User: How does this nanobody sit on its target, an N-acetyltransferase from Actinomycetes?

Target: MDGGDDQRDGAEPSPVETTERLLLHRPAETDLDELFALYSDPRLAEGDPLLLHPTRAHTRAVLDRRREQWARDGLSSWVVRERNPRGGGGLIGVGGCSLLAGTAWNVAFTLHPDHWDKGYAQEIATAGIGRARLLRPELPITAVVVEQNRRSHRAVERLGLVRAWAGTDAHSPDPTARVVLYADRPLSAERIDRLTS

Starting nanobody: EVQLVESGGGLVQAGGSLRLSCAASGSTFSFLITRWYRQAPGKQRELVASIYRDGRTRYVDSVKGRFTISRDNAENTLYLQMNSLKPEDTAVYYCWDQTGDFYRDGYWGQGTQVTVSS

Modelled complex:
């Protein structure tokens, strides 16, 4: 036994970070049911039913991946809750920064539709960017936004990220789909290729 | 840790066939999207074929009708059957597997060389 909670807390990263209005938790096994409820909400599909998780097993695989990323990279997406909820203190989303293609700290988030348009995406992203810059400041901050997602474009631009590239979305089943890559600094052609392929 | 290992590459005459395999360890191919990419000398890496969770497949035009992507979930293996091979199919072929809900997050294999001689 290592000698108590206080000594351990001083040596390990906190599993919870706070913002003005949010609690940001590292993902835990106990989050599975609430994560599945989030990812199975039909309003998240918004024209792409492949974004919905059909079973809890699918959500478990994503949860396990996030926990691996935290262990491997020291930072990935958080589970997000309101700091002072008026009702239940349920999960309201996921998001933050994670390492993409080994070459950038990429900002992404998914919020429960009942919590859109409250500025929460910006709080989450700002916290993630701050952590990313402490860990590996040499890597750029990026975001990848599908062309039609006006809400995400506005959110990313408010973070001070600028368009670095636009082109065909290689990851869409729709061959005409397009995406925009945003960044906090100029990107080399090689880095753009790794992030967009 | 997830590892993707391709196999089945090699030298083949034009008009011939190869079957590429990609085995995954530490993860499964039941995520949203799994793919084959290729990179020819002096060119950028290009998407070749995708298979989605619901079984839909997509192909780049240059291989449509000649290549077939498939997945065996019980064997945790992705395949690319390549028929009627042409010299322009010469490339290093990579498998890729999406590993999260941010659909650009995935693992790459190390690649297998395919060389098609005239």
């Amino acid at each position: 036994m290592d000698g108590g909670d206080d000594q351990r807390d001083g040596a390990e990263p906190s599993p919870v970070e706070t913002t003005e209005r949010l609690l940001l938790h590292r993902p835990a096994e106990t989050d599975l049911d609430e994560l599945f409820a989030l990812y199975s909400d039909p309003r998240l599909a918004e024209g792409d039913p492949l974004l919905l998780h059909p079973t809890r097993a699918h959500t478990r695989a994503v949860l396990d991946r996030r926990r691996e990323q935290w262990a491997r990279d020291g930072l990935s997406s958080w589970v997000v809750r309101e700091r002072n909820p008026r009702g239940g203190g349920g999960l309201i989303g996921v998001g933050g920064c994670s390492l993409l293609a080994g070459t950038a700290w990429n900002v992404a988030f998914t919020l429960h539709p009942d919590h859109w348009d409250k500025g929460y995406a910006q709080e989450i992203a700002t916290a993630g960017i701050g952590r990313a810059r402490l860990l590996r400041p040499e890597l750029p901050i990026t975001a990848v936004v599908v062309e039609q997602n006006r809400r995400s474009h506005r959110a990313v631009e408010r973070l001070g990220l600028v368009r670095a590239w636009a082109g065909t979305d290689a990851h869409s089943p729709d061959p005409t789909a397009r995406v925009v890559l945003y960044a906090d600094r100029p990107l080399s052609a090689e880095r753009i290729d790794r992030l967009t392929s | 840790e997830v590892q993707l290992v391709e196999s089945g590459g090699g030298l083949v005459q034009a008009g011939g066939s190869l079957r590429l395999s990609c085995a995954a360890s530490g993860s499964t191919f039941s995520f949203l999207i799994t793919r084959w990419y290729r990179q020819a000398p002096g060119k950028q890496r290009e998407l070749v074929a995708s298979i989605y969770r619901d079984g839909r497949t997509r192909y780049v035009d240059s291989v449509k009708g000649r290549f077939t992507i498939s997945r065996d979930n019980a064997e945790n293996t992705l395949y690319l059957q390549m028929n009627s091979l042409k010299p322009e199919d010469t490339a290093v072929y990579y498998c890729w597997d999406q590993t999260g809900d941010f659909y650009r997050d995935g693992y790459w294999g190390q690649g297998t060389q395919v060389t098609v001689s005239s």

Advisor: The binder's CDR3 reaches from the target's helical R65, R66 and Q69 to its loop at D169 to P173, which binder R35 and Y52 also hold. Binder R53 hydrogen-bonds to the target backbone at L50 and L52. Numbering is sequential along each chain, with no antibody scheme. All structures and outcomes here are computed, and none is confirmed by experiment.

User: Are the first round's changes, L32Q and Y52F, predicted to strengthen or weaken binding?

Advisor: They are predicted to strengthen it, and this becomes the working design. In CDR1, Q32 trades packing against target H58 for a hydrogen bond to the L50 backbone. In CDR2, F52 loses the hydroxyl's bond to target S172 but lies against H171, S172 and P173. Either change could be responsible.

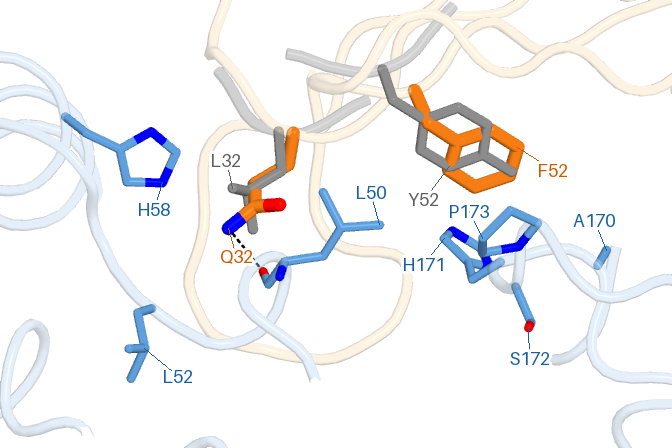
L32Q and Y52F near target L50, H58 and H171 to P173, with old side chains gray, new ones orange and target residues blue. Throughout, dashed lines are the polar contacts of just the one model drawn; the text follows the consensus of the predictions, so the two can differ.

User: Explain what I33T with F52L does to binding.

Advisor: It greatly impairs predicted binding. The smaller, polar T33 loses touch with target H171, while binder L52 reaches target L50 and P173 but no longer H171 or S172. Uncovering the histidine at two points may explain the loss.

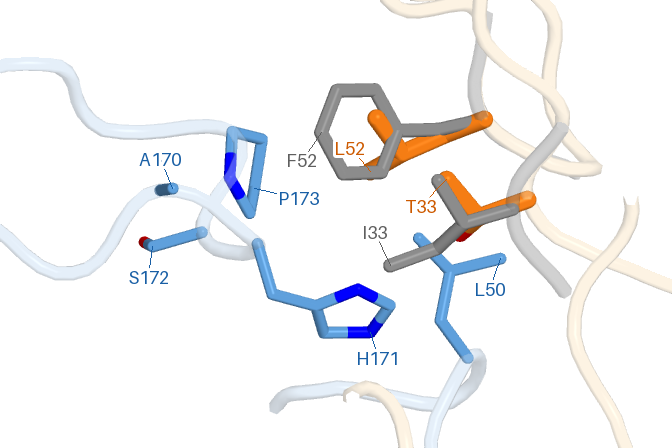
I33T and F52L beside target L50 and A170 to P173.

User: Is R104E with D105K tolerated without loss of affinity?

Advisor: No, predicted affinity falls sharply. In the working design's CDR3, R104 hydrogen-bonds to target H171 and T196, and D105 forms salt bridges with target R65 and R66. The variant cannot be placed reliably, so its contacts are unknown, though a lysine would plausibly be repelled by those arginines.

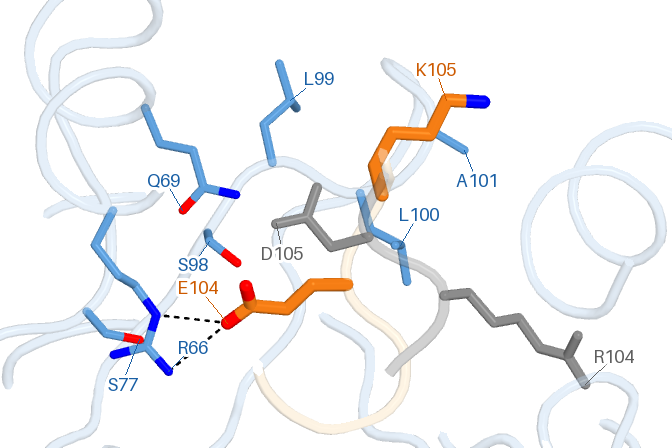
R104E and D105K with target R66, Q69 and S98 to A101.

User: Should Q32L with D105S strengthen or weaken binding?

Advisor: It is predicted to weaken it. L32 only grazes target L50, losing the backbone bond. S105 keeps the hydrogen bond to target Q69 but cannot form salt bridges with R65 and R66. Both losses may matter, even though binder D97 now pairs with R65.

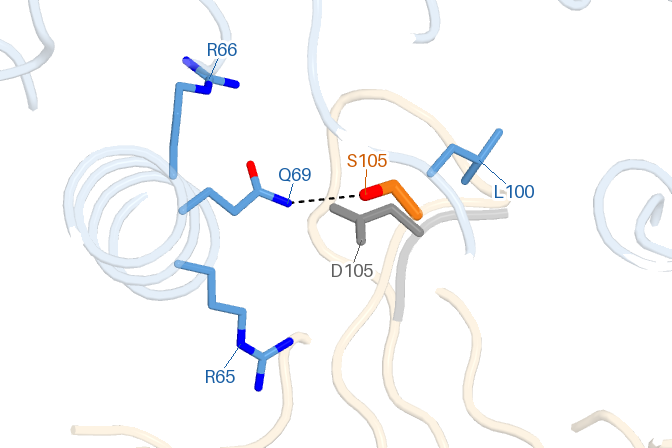
D105S among target R65, R66, Q69 and L100.

User: What does Q32F with F52S do?

Advisor: It severely impairs modelled binding. F32 rests against target L50 and H58 in place of the backbone bond, and the small S52 reaches only target P173. Binder I33 also loses target H171, which suggests a loosened hold on that loop.

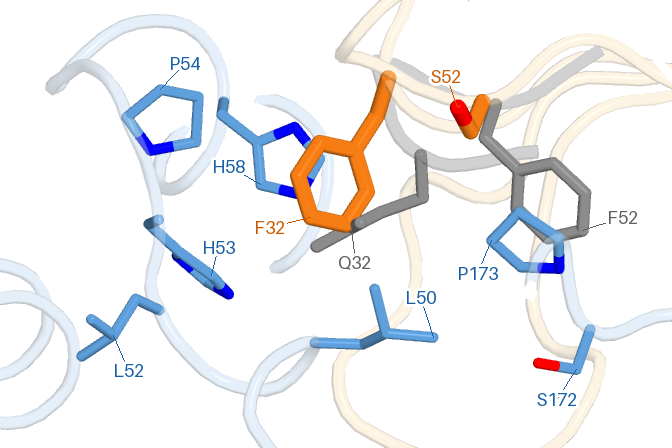
Q32F and F52S near target L50, H58, S172 and P173.

User: Can the binder tolerate F31L with Y103T?

Advisor: Yes, predicted affinity stays about the same, though the pair is not carried forward. Either residue at CDR1 position 31 touches target H58. In CDR3, T103 gives up the tyrosine's contacts with target D169 and H171 and just brushes Q69. Those contacts may be dispensable, or offset by new ones from binder T28 and D97 to target R65.

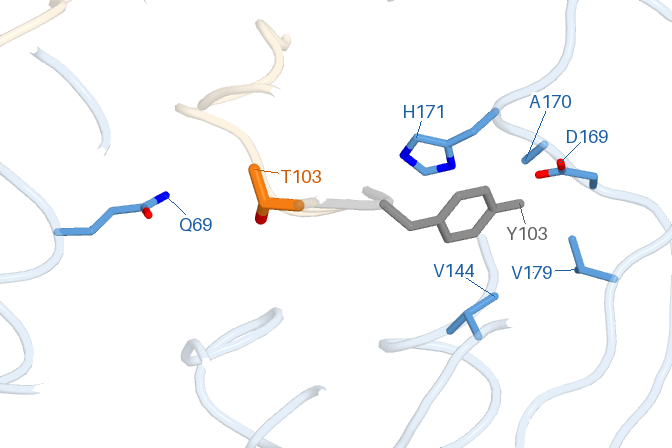
Y103T with target Q69, V144 and D169 to H171.

User: Is F52L with Y103R expected to bind more strongly or more weakly?

Advisor: More weakly, by prediction. Leucine at 52 again loses target H171 and S172, and R103 lies against target L51 instead of D169 and H171. Since the previous round tolerates losing Y103, suspicion falls on the missing ring at 52 or the added charge.

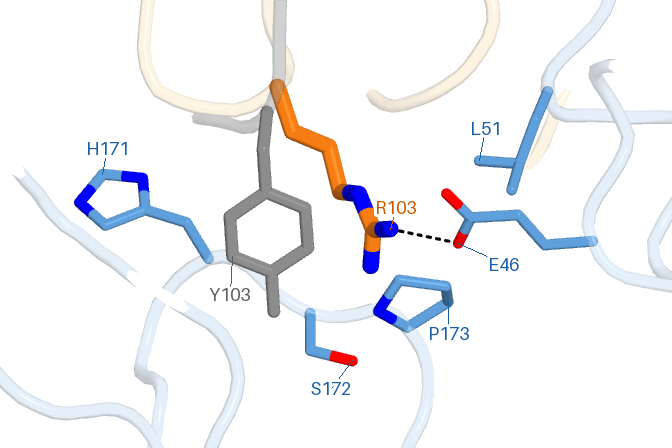
Y103R near target E46, L51 and H171, with the old binder laid onto the new pose.

User: Explain the effect of T99V with Y103N.

Advisor: The pair enhances predicted binding and joins the working design. V99 replaces a hydroxyl with a methyl and touches target V62 as well as R65, a plausible fit for that nonpolar surface. N103 leaves target D169 and H171 to hydrogen-bond with S98, on a strand. Neither CDR3 change can be credited alone.

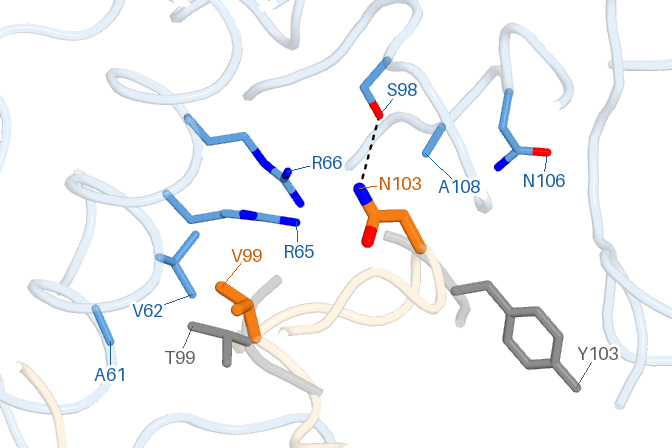
T99V and Y103N with target V62, R65, S98 and N106.

User: Does affinity survive R53F with R58W?

Advisor: No, the predicted loss is large. Both CDR2 arginines bond to the target backbone, R53 at P49, L50 and L52, and R58 at D169 and S172. F53 retains only packing with target P54, and W58 finds no lasting partner. The rings apparently cannot replace arginine's ability to donate several hydrogen bonds at once.

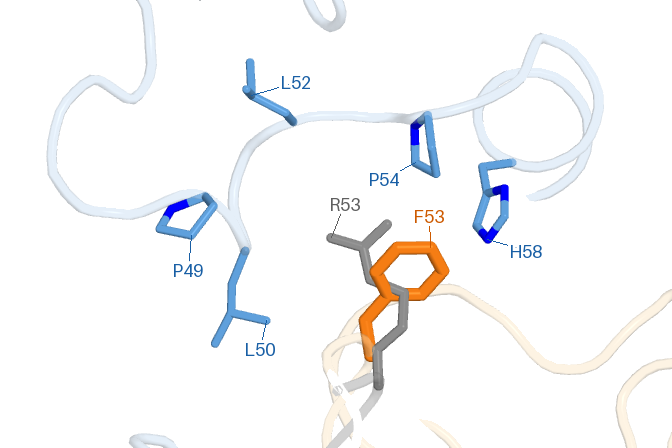
R53F beside target P49, L50, L52 and P54.

User: Would R56S with R104T strengthen or weaken binding?

Advisor: It is predicted to weaken it greatly. In CDR2, S56 hardly reaches target P173, where the arginine rests. T104 only skims target L100, giving up a salt bridge to D169, a hydrogen bond to H171 and packing with V144. Both replacements seem too short, and position 104 loses more contacts.

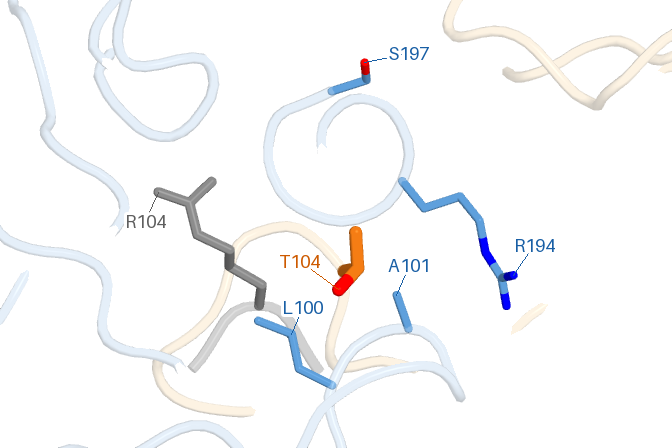
R104T near target L100, R194 and S197, with the old binder laid onto the new pose.

User: How does F52M with Y107D affect binding?

Advisor: It badly impairs computed binding. M52 touches only target P173, and binder I33 and R35 lose contacts with the same loop. At the end of CDR3, D107 swaps packing with target R65 and a hydrogen bond to E68 for a salt bridge to R65, which apparently cannot compensate.

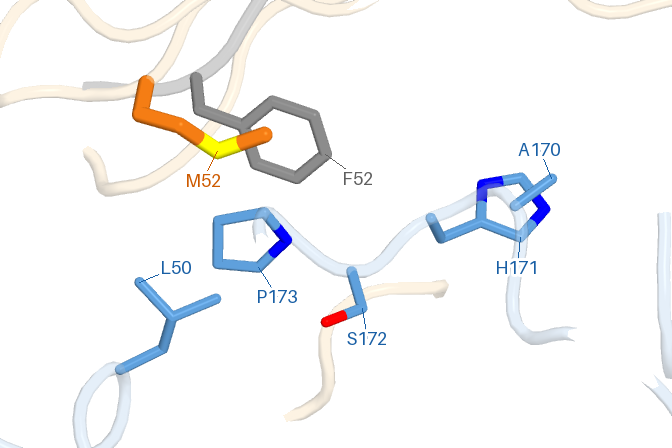
F52M with target L50 and A170 to P173.

User: Is F52M tolerated when paired with F102V?

Advisor: No, predicted affinity drops. M52 keeps target L50 and P173 but loses H171 and S172. In CDR3, V102 abandons the ring's contact with target L51 and makes only glancing ones with R66, N106 and A108. Each change removes a flat surface that probably fits better.

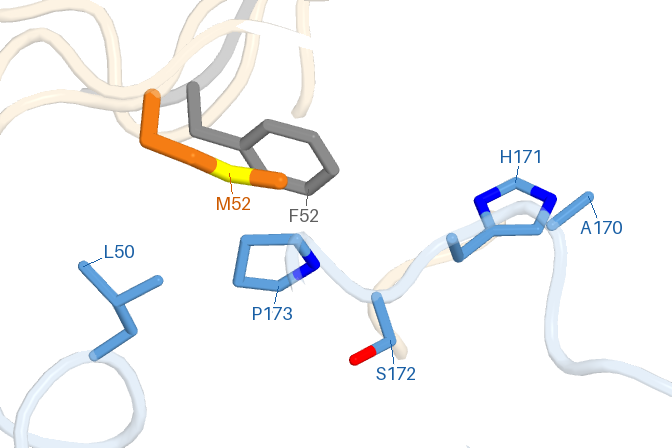
F52M beside target L50, H171, S172 and P173.

User: Which way is R53Y with D54M predicted to move binding?

Advisor: Toward much weaker predicted binding. Like phenylalanine, Y53 touches target P54 but loses the backbone bonds, supporting a need for arginine's donors here. Its neighbour M54 also loses target L50, so the cost may be shared.

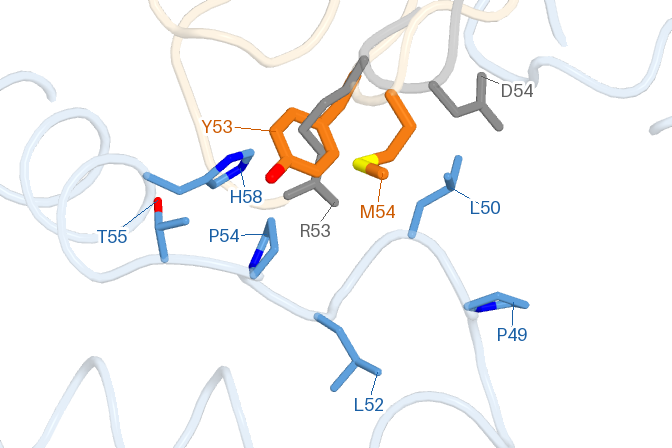
R53Y and D54M near target P49, L50, L52 and P54.

User: Explain what D54E with R56M does.

Advisor: It impairs predicted binding. E54 keeps its charge but, one carbon longer, no longer settles against target L50. M56 still touches target P173, though without arginine's charge. Length at 54 or charge at 56 may matter, but the contacts do not settle it.

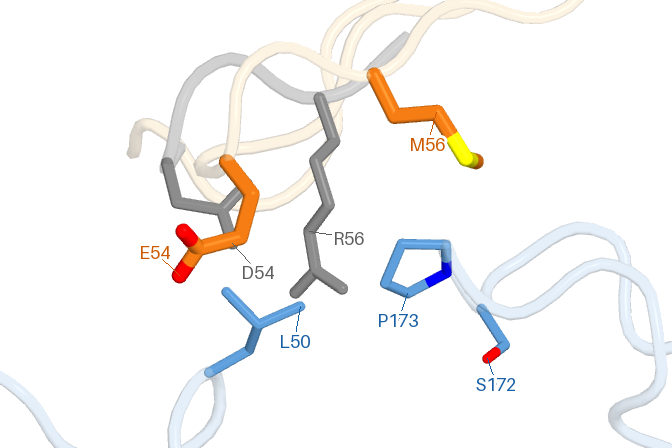
D54E and R56M with target L50, S172 and P173.

User: Is F52Y with Y107E tolerated?

Advisor: No, modelled affinity is lost. Y52 keeps the ring's packing and adds bonds to the target backbone at H171 and S172, so its contacts show no obvious fault. E107 gains a salt bridge to target R65 but sits near the negative E68. Repulsion there, or the lost ring at 107, is a plausible cause.

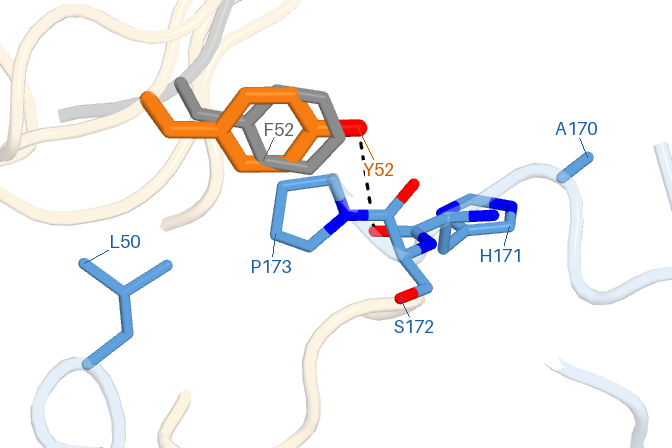
F52Y alongside target L50 and A170 to P173.

User: Is Q32L with Q98Y predicted to strengthen or weaken binding?

Advisor: It is predicted to strengthen it, and both changes enter the working design. Position 32 moves from target L50 back to H58. In CDR3, Q98 has no stable partner, whereas Y98 lies against target L51 and H171, and binder I33 gains L51 too. The ring may fill unused space, though its effect is not isolated.

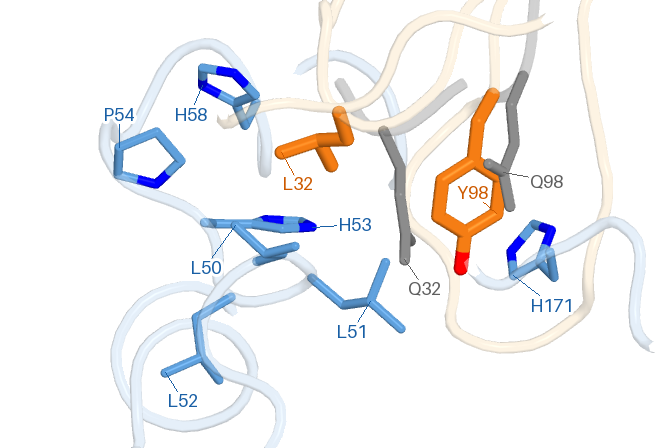
Q32L and Q98Y among target L50, L51, H58 and H171.

User: What does R35N with V99T do to binding?

Advisor: It strongly impairs predicted binding. In CDR1, the shorter N35 loses arginine's hydrogen bonds to target H171 and the A170 backbone. The more polar T99 loses target V62 and R65. The whole binder also shifts, so the damage is hard to assign.

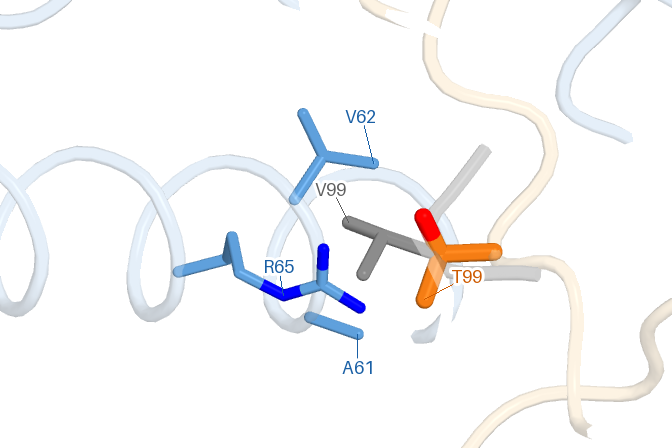
V99T facing target A61, V62 and R65.

User: Which design is best overall?

Advisor: The working design carrying Y52F, Q98Y, T99V and Y103N, with position 32 back to leucine. It is predicted to bind far better than the start, with a confidently modelled interface.

Its sequence: EVQLVESGGGLVQAGGSLRLSCAASGSTFSFLITRWYRQAPGKQRELVASIFRDGRTRYVDSVKGRFTISRDNAENTLYLQMNSLKPEDTAVYYCWDYVGDFNRDGYWGQGTQVTVSS

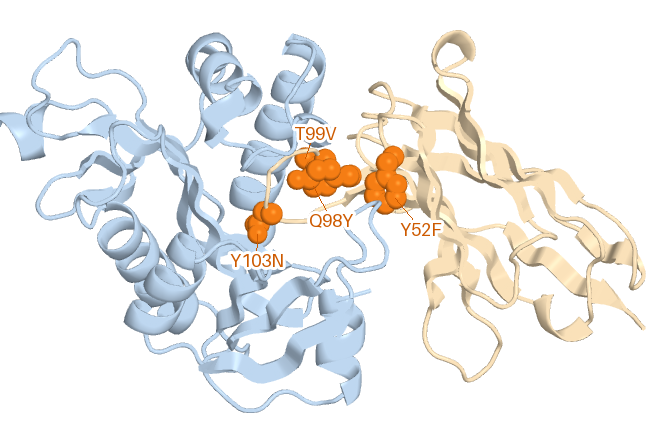
The final complex, target pale blue and binder pale orange, with side chains that differ from the start as orange spheres.

User: What does this target want from a binder?

Advisor: Because the changes come in pairs, preferences at single positions are inferences. Around the target's D169 to P173 loop, the predictions favor packing from binder I33, F52 and Y98, with long arginines at 35, 58 and 104 supplying hydrogen bonds and, from 104, a salt bridge. Near target L50 to P54, they favor binder R53 as a donor to the backbone, with the short D54 beside it.

Along the target helix bearing V62, R65 and R66, they favor a small nonpolar residue at binder 99, an aspartate at 105 and a tyrosine at 107. Binder F102 covers target Y39 and L51, while the compact, polar N103 bonds to target S98 and N106.

The predictions disfavor designs with nonaromatic residues at 52, rings at 53, short replacements for R35 or R104, reversed charges at 104 and 105, or an acid at 107, even when it adds a salt bridge.